Editing an antibody Fv against a glutaredoxin family protein

The target is a glutaredoxin family protein from Micrococcaceae.

Target sequence: MATPLIELLTKPGCHLCEAARETTGQVAGSYGLTYTEINVEEHPDLLERHRTEIPVLRVDGEVKDFWQVNAKRLAKIIEKKLAE

Starting Fv, numbered sequentially along each chain: VH: EVQLVESGGGLVQPGGSLRLSCAASGFTFSDYFMNWVRQAPGKGLEWVGEILDKANSYTTHYAESVKGRFTISRDDSKNSLYLQMNSLKTEDTAVYYCARGLYSGGNDDDDDDYESPWGQGTTVTVSS VL: DIVMTQTPLSLSVTPGQPASISCKSSQSSPESSLDTFLNWVLQKPGQSPQRLIYEASDRVSGVPDRFSGSGSGTDFTLKISRVEAEDVGVYYCMQSRGAPTFGQGTKLEIK

Co-folded model of the target and the binder:
Amino acid sequence: MATPLIELLTKPGCHLCEAARETTGQVAGSYGLTYTEINVEEHPDLLERHRTEIPVLRVDGEVKDFWQVNAKRLAKIIEKKLAE
Amino acid sequence: EVQLVESGGGLVQPGGSLRLSCAASGFTFSDYFMNWVRQAPGKGLEWVGEILDKANSYTTHYAESVKGRFTISRDDSKNSLYLQMNSLKTEDTAVYYCARGLYSGGNDDDDDDYESPWGQGTTVTVSS
Amino acid sequence: DIVMTQTPLSLSVTPGQPASISCKSSQSSPESSLDTFLNWVLQKPGQSPQRLIYEASDRVSGVPDRFSGSGSGTDFTLKISRVEAEDVGVYYCMQSRGAPTFGQGTKLEIK
């Protein structure tokens, strides 16, 4: 059973990102996990790929949500990963 | 309770213009991205374009087949979505549906997002 | 744009027999996974489209359990365990990441 890598791609001045941080942190925290925030302005390749989708939620490198983080969806994803 | 009603379809000659409307009710229209989807006679579904909410500057995206000819707009105060179609071609002949898109107001998404309501469509015929 | 390719484009099925429809994405990287964005839509004759499956495998409320979705990444499948007469219509896969795109559709007919 491997710990899922939870990443939130954000950028400065992103008004949707604050709610996404709160939801991601709260859901991951309820499973004893944390998440990594990636500032896409420090990564030109990520900015180019995701510019119109920020914030982006990735789990184990796969995009699972964009613009907002759905708490029920993230919880399902974490539970499936932990049961593997 | 959620309703989307398209109107403004009709017969138009190639090169002409037409404006479609979609009246929304039963939900908070401004909280959703909105889409236009069309279906040519006897053919499959084709996405036409989308318009995001005010927080995303009403950003629009279009299928390549309509880019530069069609313009999507919305009026949140009237719960209405519009499609301005210019330089119409015979291949634009289709039933045009408006469809509710992604909920943008937060994480309340279960029933509304998954049911993804569509209108009943309005028919556009482009022929000479 | 993400291209969705369905196979087959047409099925003719005896009532009570199973049916299976494949949907494949043009993308192939982990960042192009459509697991949470993959939907199956049915358009019955003369009707507006309706969603059957969301997030690749979850049934919309009221959809019979003979419908099931599976797959991950870029390869997805819709199965109907026992086809009934009311199941006739055109089935589309649709991705909803960014701008939605549809597969070509699969017409299901009763033989």

All structures and effects described here come from computation, not from experiment.

The first trial is VH Leu102→Phe, in CDR-H3, where the leucine only grazes target Gln68. In this variant, the predicted interaction with the target is preserved. The phenylalanine finds no lasting partner, so the larger ring appears to add little. Elsewhere, VH Tyr103 gains a hydrogen bond to target Asp65, while VH Asp110 loses its salt bridge to target Lys72. The starting design remains the reference.

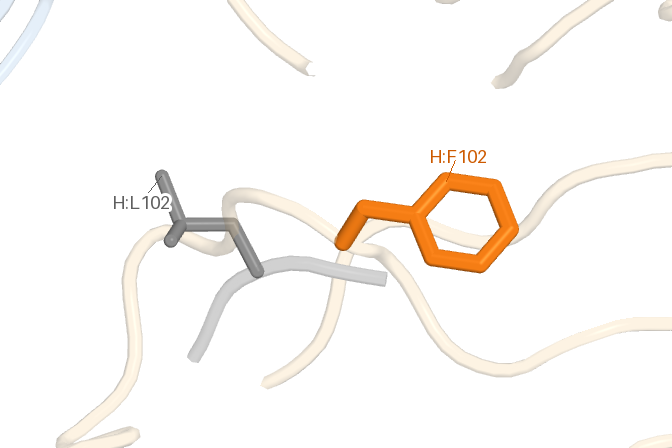
VH Leu102→Phe, with the old binder laid onto the new pose, the old side chain gray and the new one orange; target residues, otherwise blue, are too distant to be drawn. Each close-up shows one of several predicted models, with close polar atoms joined by dashes; only those that persist from model to model count as bonds in the text.

Next comes VL Thr36→Asn, in CDR-L1. The threonine hydrogen-bonds to the backbone of target Lys64 and rests against target Lys64 and Arg73. Were the binder to take on this edit, the expected result would be a loss of binding. The variant cannot be placed reliably on the target, so its contacts are unknown. Perhaps asparagine cannot copy the way a compact, branched threonine both packs and hydrogen-bonds. Threonine stays.

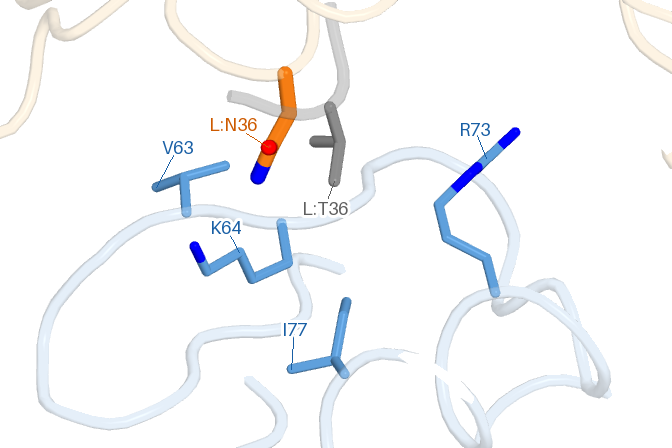
VL Thr36→Asn, with target Val63, Lys64, Arg73 and Ile77.

VH Asn56→Leu changes a CDR-H2 residue that just brushes target Leu16. When it is introduced into the reference, predicted binding improves. The leucine settles against target Leu16 and Trp67, and the likely reason for the gain is that this hydrophobic patch suits a hydrocarbon side chain better than an amide. Target Lys72 also trades its salt bridge with VH Asp110 for a hydrogen bond to the backbone of VH Asp109. This variant becomes the reference.

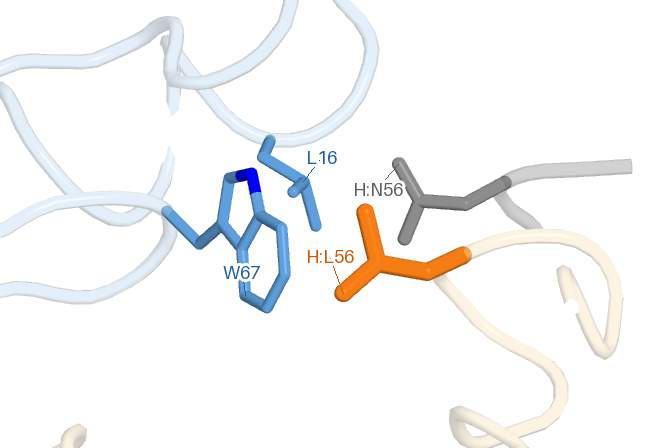
VH Asn56→Leu, with target Leu16 and Trp67.

The fourth trial is VH Ser104→Asp + VH Gly106→Ala, in CDR-H3. The serine hydrogen-bonds to target Arg73, and the glycine skims target Gln68, Val69 and Asn70. The pair seems to enhance computed affinity, and both edits are carried forward. The aspartate holds no stable contact, and the alanine only grazes target Gln68 and Asn70. However, neighboring VH Tyr103 gains hydrogen bonds to target Asp65 and the backbone of target Phe66. A better-seated loop may explain the gain, though neither edit can be credited alone.

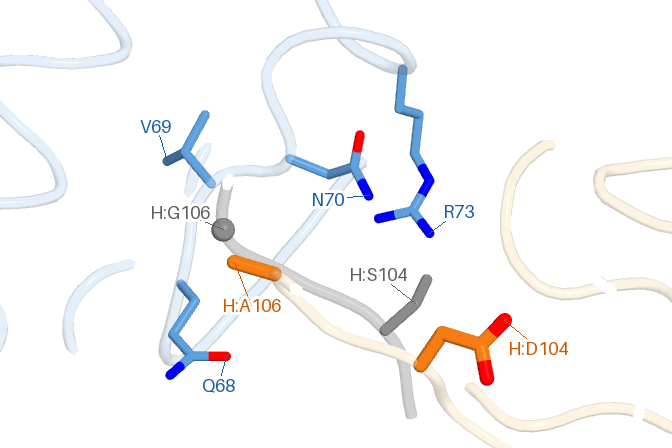
VH Ser104→Asp + VH Gly106→Ala, with target Gln68, Val69, Asn70 and Arg73.

VL Asp35→Glu + VL Arg97→Lys keeps both charges. The CDR-L1 aspartate forms a salt bridge with target Lys64 near the like charge of target Glu62, while the CDR-L3 arginine pairs with target Glu53 and leans on target Val63. The thing to know about this combination is that it weakens the modelled interaction. The glutamate keeps the aspartate's neighbors and adds a bridge to target Lys80. The lysine still meets target Val63 but loses Glu53, plausibly because it is shorter than arginine. That may be the cost, although the edits are not tested separately. Both are dropped.

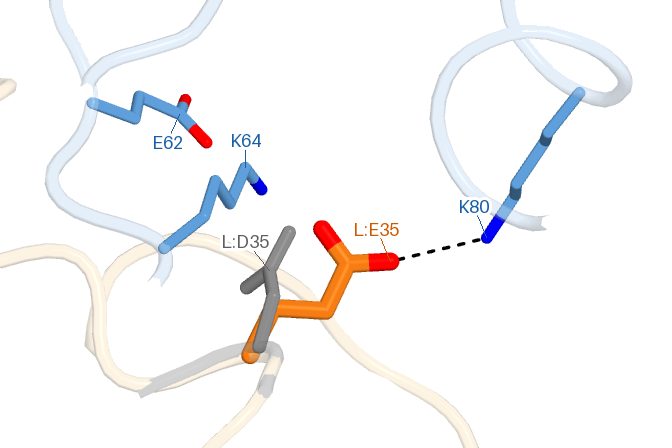
VL Asp35→Glu, with target Glu62, Lys64 and Lys80.

VL Ser33→Tyr replaces a CDR-L1 serine that sits against target Glu62 and hydrogen-bonds to it. With this edit, the prediction is that the Fv may well bind just as before. Tyrosine keeps the packing without the hydrogen bond. VH Tyr103 swaps its bond to target Asp65 for one to the backbone of target Gln68, the VH Asp104 backbone bonds to target Arg73, and VL Phe37 meets target Asp65. These shifts may cancel out, and the reference is unchanged.

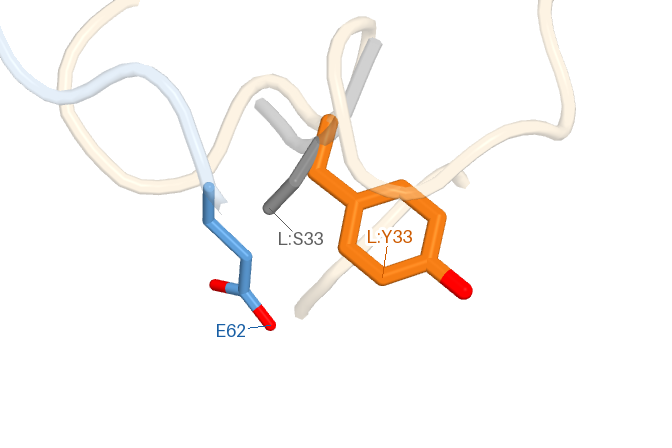
VL Ser33→Tyr, with target Glu62.

The seventh trial is VH Leu52→Met + VL Glu55→Asp. The CDR-H2 leucine lies against target Trp67; the CDR-L2 glutamate lies along target Arg73 and forms salt bridges with it and target Lys76. In this variant, the computed interaction is maintained. Methionine still covers the tryptophan, and aspartate keeps the arginine but lets go of the lysine. VH Tyr103 loses its hydrogen bonds to target Asp65 and Phe66, while VL Phe37 picks up target Asp65. The retained packing apparently suffices, but neither edit is adopted.

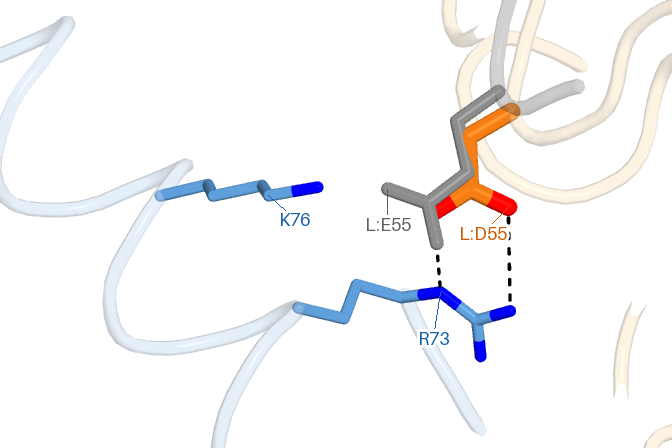
VL Glu55→Asp, with target Arg73 and Lys76.

VH Gly105→Tyr alters a CDR-H3 glycine whose backbone hydrogen-bonds to target Asn70. Were the binder to take it on, the predicted result would be no real change in binding. The tyrosine instead lies against target Trp67 and Gln68, and the VH Asp104 backbone gains a bond to target Arg73. This looks like an even exchange, and the reference keeps its glycine.

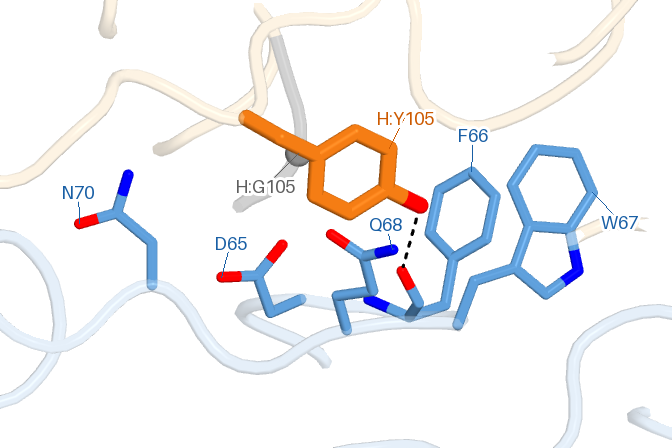
VH Gly105→Tyr, with target Asp65, Phe66, Trp67, Gln68 and Asn70.

In the same loop, VH Tyr103→Leu replaces a residue that packs against target Phe66 and hydrogen-bonds to its backbone and to target Asp65. When this edit enters the reference, modelled binding is weakened. Leucine makes no persistent contact. Since the hydrogen bonds vanish without a net penalty in the seventh trial, losing the aromatic packing is probably an important part of the cost. Tyrosine is retained.

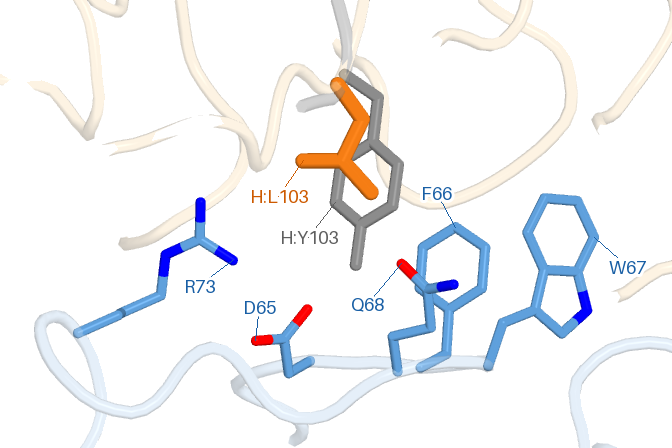
VH Tyr103→Leu, with target Asp65, Phe66, Trp67, Gln68 and Arg73.

VH Ala55→Ser concerns a CDR-H2 alanine in glancing contact with target His15, Leu16 and Gln68. With serine here, the Fv is expected to bind about as avidly as before. Its backbone hydrogen-bonds to target His15, which may do little more than replace a bond to water. The edit is not kept.

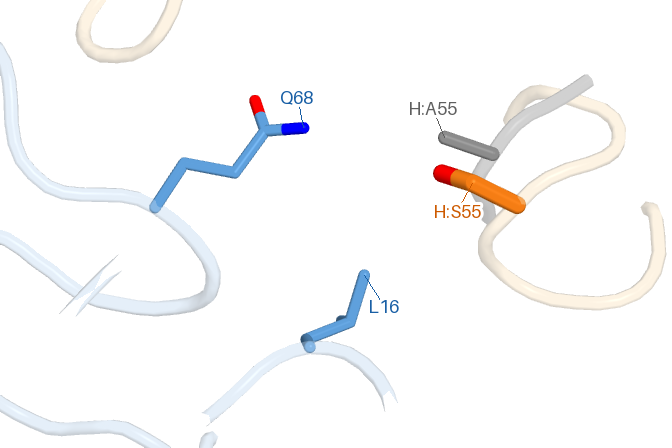
VH Ala55→Ser, with target Leu16 and Gln68.

VL Tyr54→Glu changes a framework tyrosine that scarcely reaches target Lys76. The point about this edit is that it weakens the predicted interaction. Despite the nearby lysine, the glutamate forms no stable contact, and VL Glu31 loses its hydrogen bond to target His50. The local contacts do not explain the result; the ring may help support the neighboring loops. The reference stands.

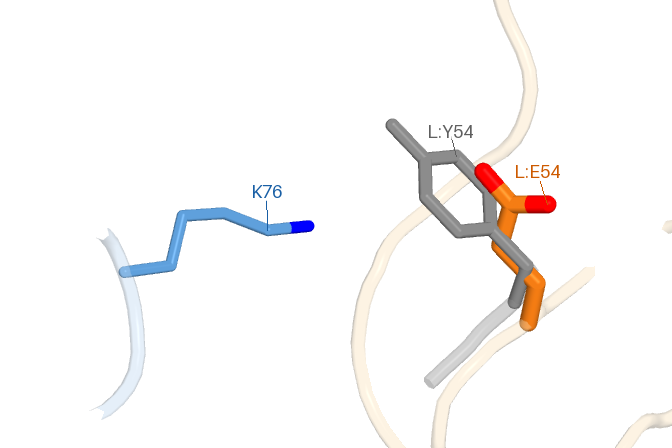
VL Tyr54→Glu, with target Lys76.

The twelfth trial is VL Pro30→Tyr + VL Glu31→Tyr, in CDR-L1. The proline lightly touches target Gly61, Glu62 and Val63; the glutamate forms salt bridges with target Arg49 and Arg58 and a hydrogen bond with target His50. The pair seems to diminish computed affinity and is discarded. VL Tyr30 rests on target Arg49, but VL Tyr31 has no steady partner. Losing the acid at a basic patch is a likely cause, though losing proline's stiffness could also matter.

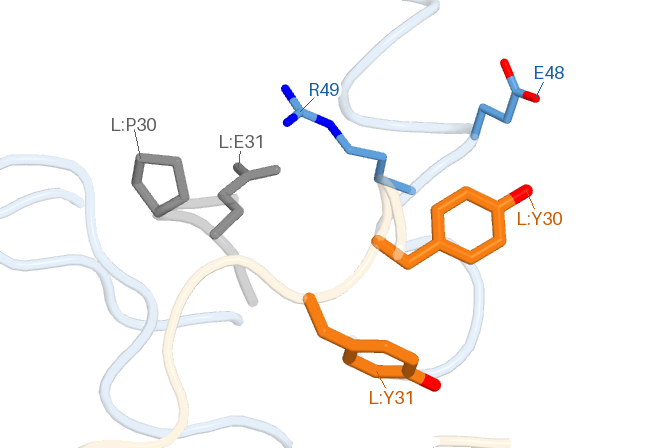
VL Pro30→Tyr + VL Glu31→Tyr, with the old binder laid onto the new pose and target Glu48 and Arg49 drawn.

Next door, VL Ser32→Tyr replaces a serine with no lasting target contact. In this variant, the predicted interaction is strengthened, and it becomes the reference. The tyrosine makes no lasting contact either, and the contact gained lies elsewhere, between the VH Asp104 backbone and target Arg73. That hydrogen bond also appears in neutral trials, so the contacts leave the improvement unexplained.

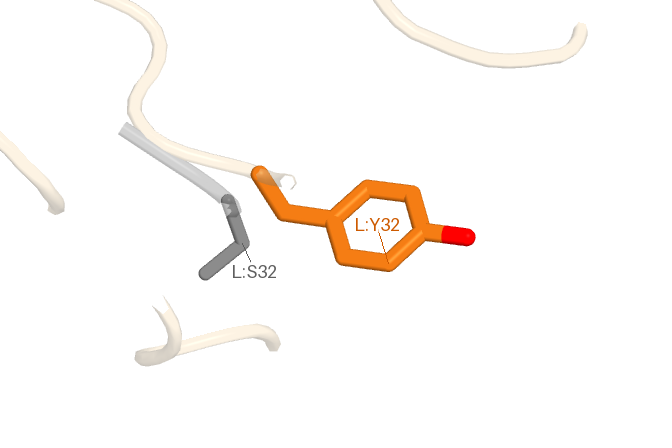
VL Ser32→Tyr, with no target residue near enough to be drawn.

VL Thr36→Asn is now tried on this reference, where the threonine still bonds to the target Lys64 backbone and packs against target Lys64 and Arg73. Were the binder to adopt it, the result would be a large loss of predicted binding. Asparagine merely brushes the lysine. VH His61 comes off target Trp67, VL Ser33 comes off target Glu62, and VH Tyr103 loses its bond to target Asp65. New hydrogen bonds, from VH Tyr103 to the target Gln68 backbone and from the VH Asn107 backbone to target Asn70, evidently do not compensate. Threonine seems to help seat the wider interface, and it stays.

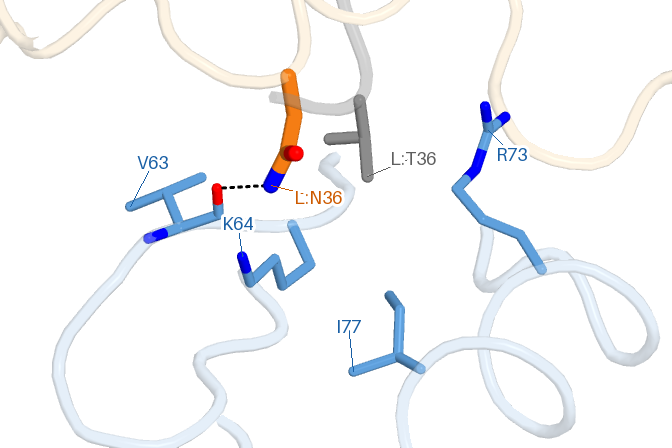
VL Thr36→Asn, shown beside target Val63, Lys64, Arg73 and Ile77.

VL Phe37→Trp enlarges a CDR-L1 ring that lies across target Val63, Lys64 and Phe66. With this edit, the Fv is predicted to bind far less avidly. Tryptophan covers the same residues plus target Asp65, but VH His61 again leaves target Trp67 and VL Ser33 leaves target Glu62. The bulkier ring probably pushes the surfaces out of register, and the edit is rejected.

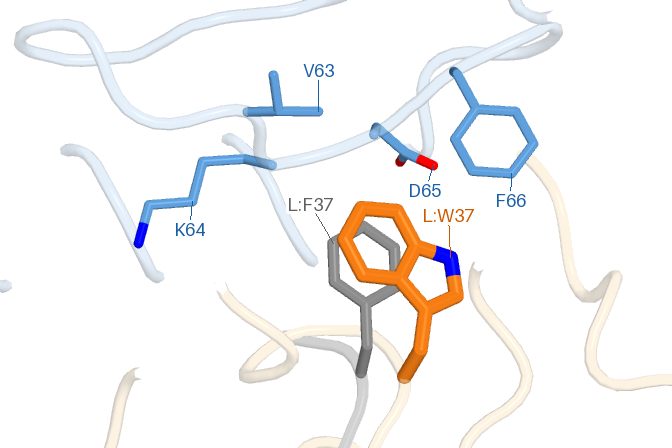
VL Phe37→Trp, with target Val63, Lys64, Asp65 and Phe66.

The best design overall carries VH Asn56→Leu + VH Ser104→Asp + VH Gly106→Ala + VL Ser32→Tyr. Its interface is modelled with confidence, and its predicted binding is far better than that of the starting Fv.

Final sequence: VH: EVQLVESGGGLVQPGGSLRLSCAASGFTFSDYFMNWVRQAPGKGLEWVGEILDKALSYTTHYAESVKGRFTISRDDSKNSLYLQMNSLKTEDTAVYYCARGLYDGANDDDDDDYESPWGQGTTVTVSS VL: DIVMTQTPLSLSVTPGQPASISCKSSQSSPEYSLDTFLNWVLQKPGQSPQRLIYEASDRVSGVPDRFSGSGSGTDFTLKISRVEAEDVGVYYCMQSRGAPTFGQGTKLEIK

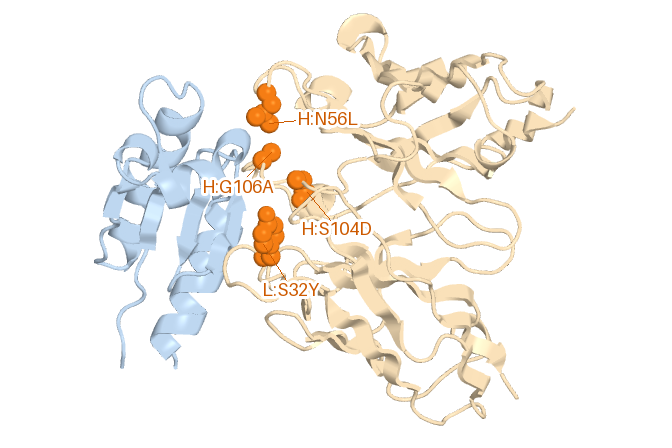
The whole final complex, with the target pale blue, the binder pale orange and the side chains that differ from the start as orange spheres.

Against this target, the predictions favor a close fit along its strand from Glu62 to Phe66. That means a small, hydrogen-bonding threonine at VL 36, phenylalanine rather than tryptophan at VL 37, and tyrosine at VH 103. They also favor hydrophobic cover for target Leu16 and Trp67: VH Leu56 reaches both, while VH Phe33, Leu52, His61 and Tyr103 gather around the tryptophan.

Around this core, the favored design matches charges, pairing VL Glu31 with target Arg49, VL Asp35 with target Lys64, VL Arg97 with target Glu53, and VL Glu55 and Asp58 with the target's basic Arg73 and Lys76 patch. VL Tyr32 and the combination of VH Asp104 and Ala106 seem to help indirectly. The predictions argue against asparagine at VL 36, leucine at VH 103, glutamate at VL 54, paired tyrosines at VL 30 and 31, and glutamate at VL 35 combined with lysine at VL 97. They do not reliably reward an extra contact, least of all when it disturbs the fit along the central strand.